The target was a Rieske (2Fe-2S) protein from Gammaproteobacteria.

Target sequence: MERELCALADIPDGGTRGIRLQPGARYADLVLARRGAQVYAYRNSCPHTGAPMERESGDDDFLDYQGLHIQCGIHAAIFRFEDGFCLWGPCARRRLEAVAVRIDDGRVIALDVRPWLRD

Starting minibinder sequence: NKKERTRKFMKMVEKKFKKIEKNPKGYSDFSEFFLEYMGKVDLSDKQKKSMLLGLLYLLAMIKGIDSDELMEKISKMSVDERIELVKKLA

This is the structural model for those sequences.
Amino acid sequence: MERELCALADIPDGGTRGIRLQPGARYADLVLARRGAQVYAYRNSCPHTGAPMERESGDDDFLDYQGLHIQCGIHAAIFRFEDGFCLWGPCARRRLEAVAVRIDDGRVIALDVRPWLRD
Amino acid sequence: NKKERTRKFMKMVEKKFKKIEKNPKGYSDFSEFFLEYMGKVDLSDKQKKSMLLGLLYLLAMIKGIDSDELMEKISKMSVDERIELVKKLA
């Protein structure tokens, strides 16, 4: 079940965005990270405890202090954009759960959202 | 330029985090260095919170404090509250 998540332009270049698959959700279901024309999508669940990674409910900024990695705002783990690998922190050598996406005519499309609707 | 000096500082901090994680000797001196230099570079509050979150995780691990509950509390603290906690733990 494919689903359009957002426009590519909705994600700052070098930045992140949280996606809520259900309206009114307190936390994002997915975290998108953008580098140029590339988008990497992950389940918003830190491998350490399963917690959502926002610093605050509704926050779209998942960046570390360098602006280069995804950071869990709760337990400080940082993750590489390209493969979700944990570079430092309590979940070192684990990775974020990847979500398959493609870019189609400036739109970011999840290939199958069914696994992520259960959160 | 100012942005380049800030980037060099951030890379130096990352390297020192990894060094202290492997060998915690000198964590108090590192914490003092960290707070001094963080105040001298051009960082946003978000960047400061991110760096302080990482430092506080490292200090909790060194001190043997149960970090999960503490880090959840820290994640809600302001920059100034995080700085005061670094001073207390270092």

All structures and outcomes below reflect a prediction model's reading of the interface, and none was measured in a laboratory.

## Candidate 1: M51I

The first swap, M51I, changed a residue on binder helix 3 that rested against target Y65. The predicted effect was strongly positive, and this candidate became the working design. I51 still met the tyrosine, as now did binder V13 and F17, although binder Q47 stopped packing there. The stiffer, branched isoleucine may have helped form a better pocket around the ring.

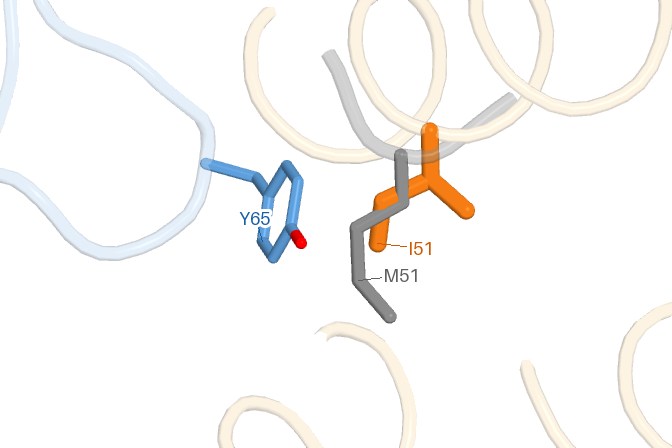
M51I beside target Y65, with the old side chain gray, the new one orange and the target blue. Each close-up shows one of several predicted models, with close polar atoms joined by dashes; the discussion ignores those that don't recur across predictions.

## Candidate 2: G54Q

G54Q added a side chain on helix 3, where glycine had only grazed target A76 and W88. It was predicted to destabilize the complex and was set aside. Q54 reached target Y65 and W88, but binder F17 lost hold of W88, and binder E21 lost its hydrogen bond to target G89. In this setting, the added bulk probably displaced helix 1.

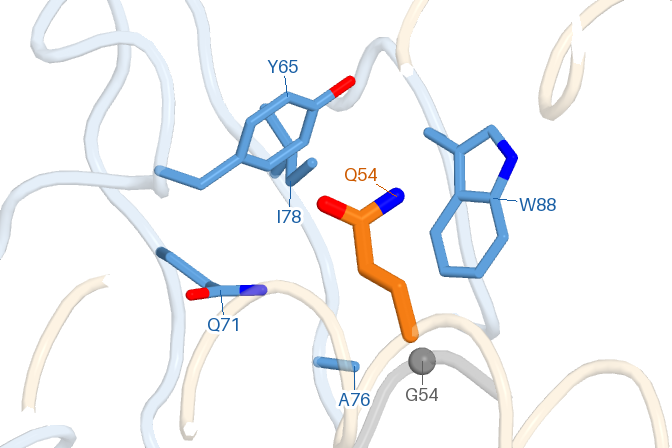
G54Q among target Y65, Q71, A76, I78 and W88.

## Candidate 3: L53W

Binder L53, which lay against target G73, I74 and A76, was replaced by tryptophan. This had a large negative predicted effect, and the leucine stayed. The binder could no longer be placed reliably, perhaps because the bulky indole had no room so close to the target's backbone.

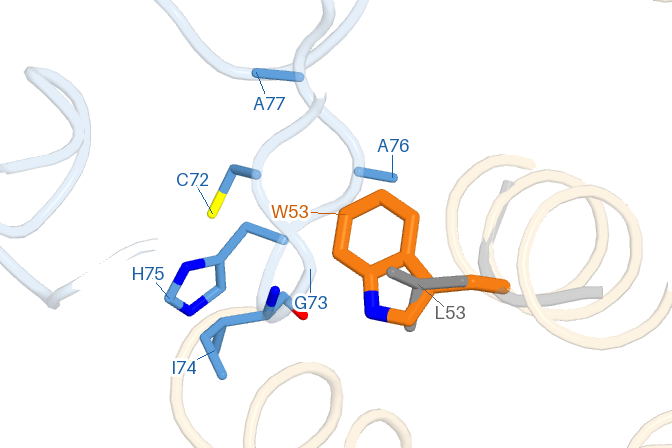
L53W overlaid on the earlier pose, beside target residues C72 through A77.

## Candidate 4: E21T

E21T shortened a helix 1 residue that leaned on target W88 and hydrogen-bonded to both it and the backbone of target G89. The swap was predicted to destabilize the complex greatly and was dropped. T21 kept only the hydrogen bond to W88, suggesting that threonine was too short to span both partners.

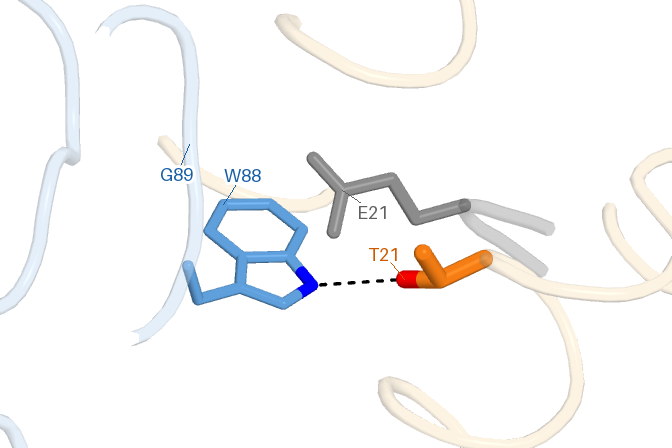
E21T next to target W88 and G89.

## Candidate 5: M10L, F17Y and G54R

This candidate combined M10L, F17Y and G54R. Binder M10 and F17 had touched target Y65, and F17 also held target W88 through packing and a backbone hydrogen bond, while G54 made little contact. The predicted effect was sharply negative, so none was retained. L10 and Y17 stayed on Y65, but Y17 left W88, which R54 now touched, and binder E21 and Y57 lost target G89. Arginine may have crowded its neighbors, though no single swap could be blamed.

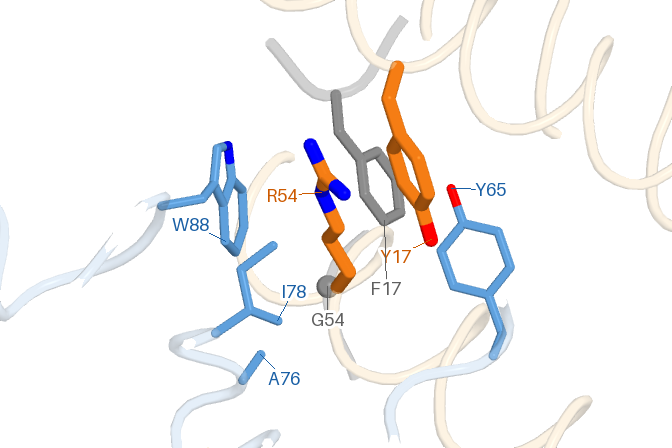
G54R and F17Y with target Y65, A76, I78 and W88.

## Candidate 6: S75D

On binder helix 4, S75D placed a charge where serine had sat against target I74. A large predicted destabilization left the working design unchanged. D75 only skimmed target E56, G73 and I74, and binder E72 also lost I74. A carboxylate was probably ill suited to a hydrophobic surface with an acidic neighbor.

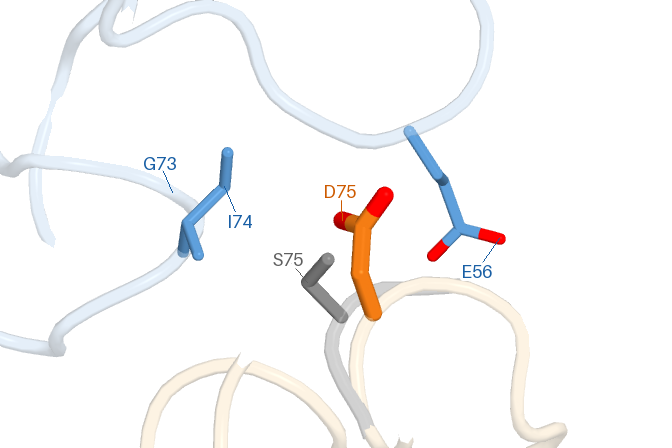
S75D near target E56, G73 and I74.

## Candidate 7: F34V

F34V shrank a residue on binder helix 2 that had no consistent contact with the target. It was predicted to stabilize the complex and joined M51I in the working design. V34 made no lasting contact either, but binder M10 regained its packing with target Q66, as did binder Q47 with target Y65. The benefit was presumably indirect, arising from how the binder's helices settled together.

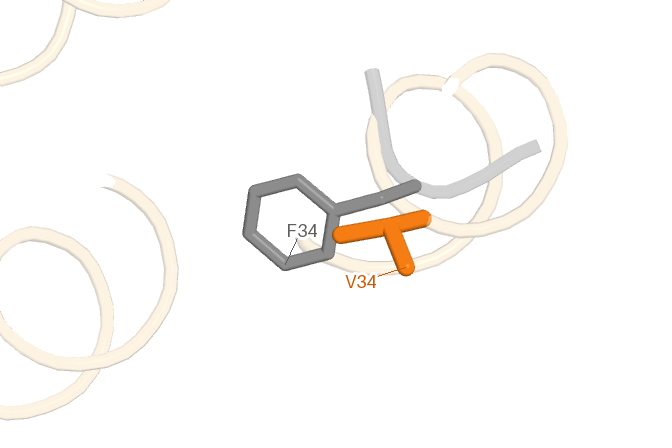
F34V, with no target residue near enough to be drawn.

## Candidate 8: E21Q

E21Q removed the charge from the binder residue bridging target W88 and G89 while preserving its length. The predicted effect was negative, and glutamate was retained. Q21 kept both kinds of contact with W88 but lost the bond to the G89 backbone, which may have needed the carboxylate as a stronger hydrogen-bond acceptor.

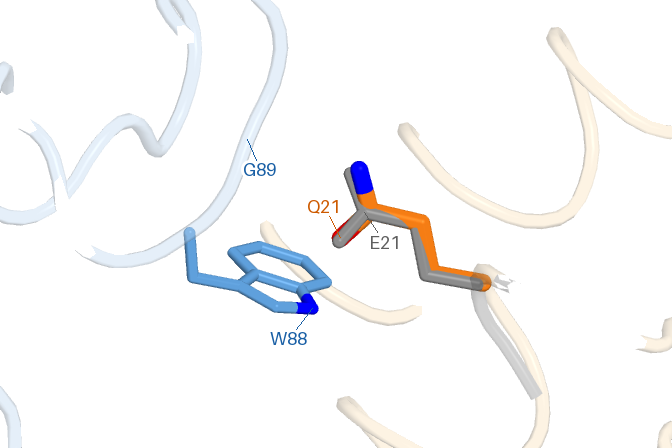
E21Q alongside target W88 and G89.

## Candidate 9: E21R

E21R gave the same binder position, facing target W88 and G89, a longer side chain of opposite charge. The complex was predicted to be much less stable, and the swap was discarded. No dependable binding arrangement emerged. Arginine donates hydrogen bonds and probably could not take over glutamate's role as an acceptor.

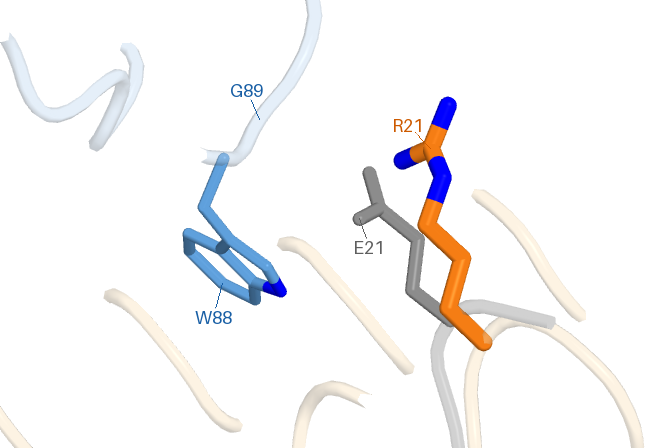
E21R superimposed on the earlier pose, with target W88 and G89.

## Candidate 10: F17Y, E21M and L58I

F17Y, E21M and L58I altered binder residues that all touched target W88, with F17 also reaching target Y65 and E21 target G89. Together they were predicted to destabilize the complex severely and were not carried forward. The replacements still lay against W88, but the hydrogen bonds from positions 17 and 21 were gone. Packing alone thus seemed insufficient here, although each swap's share remained unknown.

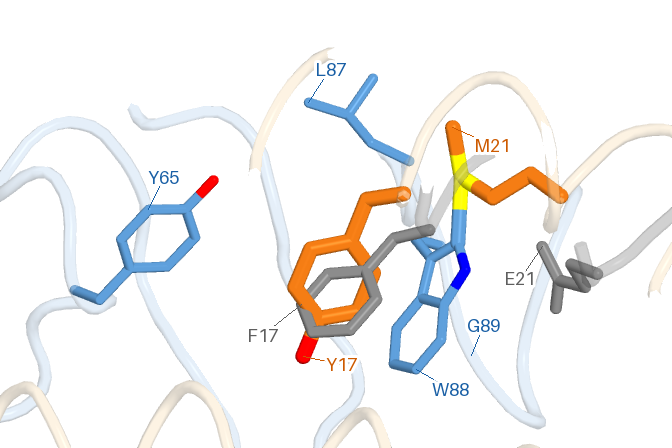
F17Y and E21M with target Y65, L87, W88 and G89.

## Candidate 11: M10E, G54D and M71A

M10E, G54D and M71A were made together. Binder M10 had contacted target Y65 and Q66, G54 had brushed target A76 and W88, and M71 had rested on target H75. The predicted effect was heavily negative, and all three were dropped. With no trustworthy placement of the binder, the cause was unclear; buried charges and lost packing at H75 were both plausible.

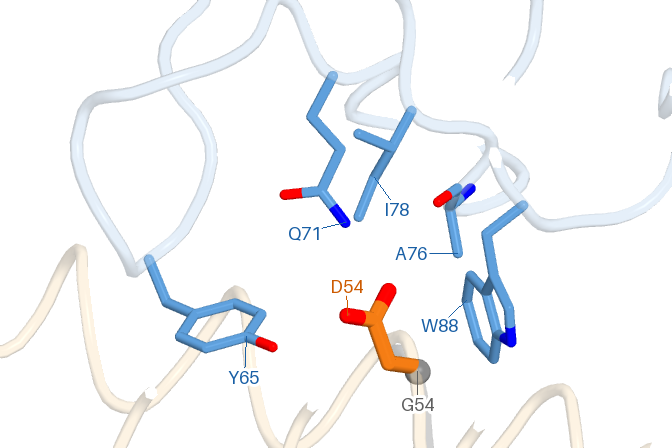
G54D laid over the earlier pose, among target Y65, Q71, A76, I78 and W88.

## Candidate 12: Q47F

Binder Q47 on helix 3, which touched target Y65 and hydrogen-bonded to its backbone, became phenylalanine. Strong destabilization was predicted, so the glutamine remained. The modelled complex was too uncertain to show contacts, but a phenyl ring cannot supply that hydrogen bond, which probably contributed.

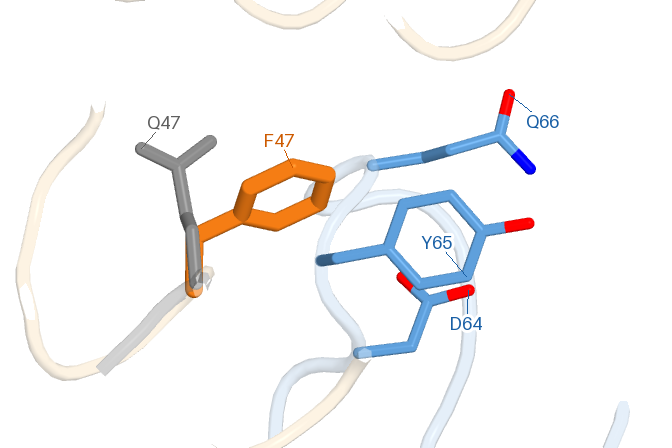
Q47F placed on the earlier pose, by target D64, Y65 and Q66.

## Candidate 13: K46H

K46H replaced a binder lysine that formed salt bridges with target D59 and D61. The predicted effect was roughly neutral, and the working design kept K46. H46 touched target R55 and D61 and hydrogen-bonded to R55 and the backbone of target L63. These contacts apparently offset the lost salt bridges.

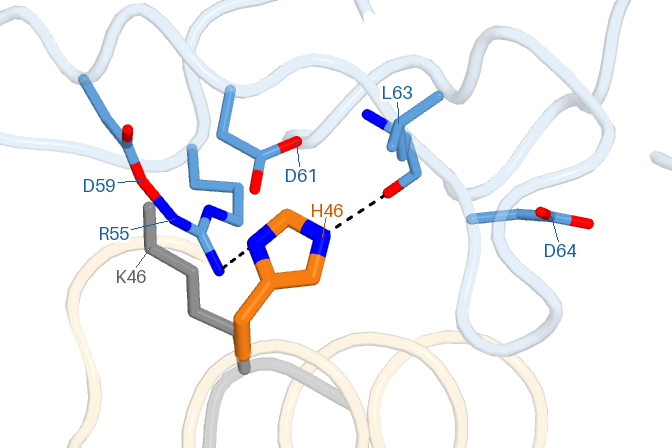
K46H amid target R55, D59, D61, L63 and D64.

## Candidate 14: Q47V

Q47V put a small, branched side chain where glutamine had packed and hydrogen-bonded with target Y65. Its predicted effect was large and negative, and it was not kept. V47 scarcely reached Y65, binder E14 lost its backbone hydrogen bond there, and binder M10 parted from target Q66. Alongside Q47F, this suggested that the position needed glutamine's polar tip.

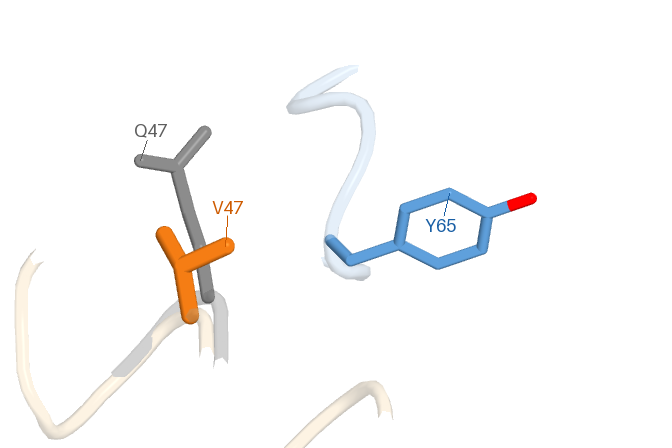
Q47V next to target Y65.

## Candidate 15: D68T

D68T changed a helix 4 residue that hydrogen-bonded to target H48 and made a backbone hydrogen bond to target H75. It was predicted to destabilize the complex substantially and was rejected. The binder's position became uncertain, possibly because neutral threonine could not replace the carboxylate as a partner for H48.

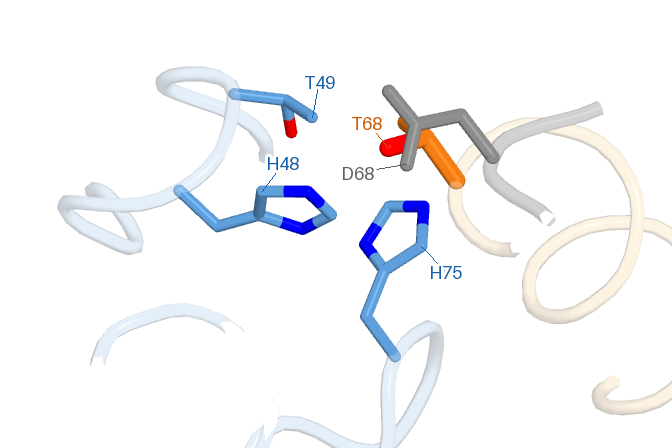
D68T mapped onto the earlier pose, near target H48, T49 and H75.

## Candidate 16: E14S, K18E and G54Q

This candidate carried E14S, K18E and G54Q. Binder E14 had hydrogen-bonded to target Y65 and Q66 and leaned on the latter, while K18 and G54 hardly met target W88. The set was predicted to stabilize the complex and entered the working design. S14 preserved the hydrogen bonds, E18 remained peripheral, and Q54 settled against W88. Binder S50 gained a backbone hydrogen bond to target Q71, while binder K46 stopped packing against target D61. Unlike in candidate 2, binder F17 and E21 kept their contacts. The accompanying swaps or the earlier F34V may have accommodated the glutamine, but no swap could be credited alone.

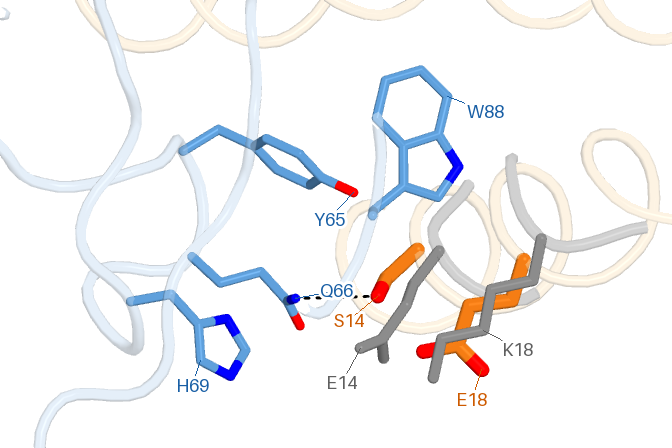
E14S and K18E with target Y65, Q66, H69 and W88.

## What the predictions favored

The best design was candidate 16, which carried E14S, K18E, F34V, M51I and G54Q and was predicted to form a far more stable complex than the starting design.

Final sequence: NKKERTRKFMKMVSKKFEKIEKNPKGYSDFSEFVLEYMGKVDLSDKQKKSILLQLLYLLAMIKGIDSDELMEKISKMSVDERIELVKKLA

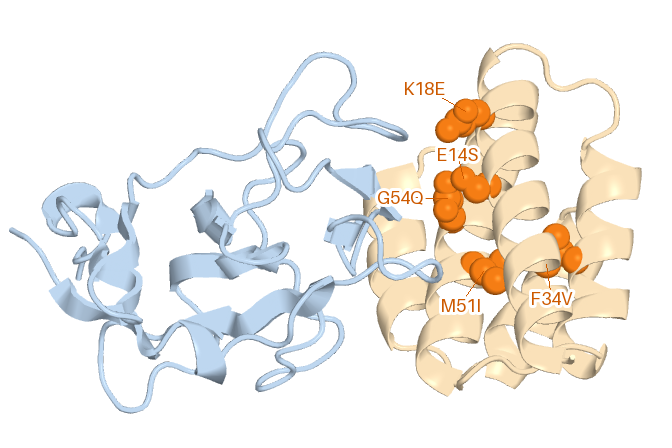
The whole final complex, with the target pale blue, the binder pale orange and the changed side chains as orange spheres.

The predictions favored a binder that enclosed target Y65 and W88 with both packing and hydrogen bonds. Around Y65, this meant hydrophobic side chains at binder positions 10, 13, 17 and 51, with isoleucine preferred to methionine at 51, and polar ones at 14, 47 and 50. Around W88, it meant binder F17, Y57 and L58, plus a glutamate at 21 that also reached target G89. On helix 4, the favored design kept D68 for target H48, M71 for target H75 and the small, neutral S75 for target I74.

Binder position 46 accepted lysine or histidine, valine was preferred to phenylalanine at 34, and glutamine at 54 was favored only in combination. The predictions argued against a bulky ring at binder position 53, nonpolar residues at 47, negative charge at 75, and removal of the carboxylates at 21 and 68.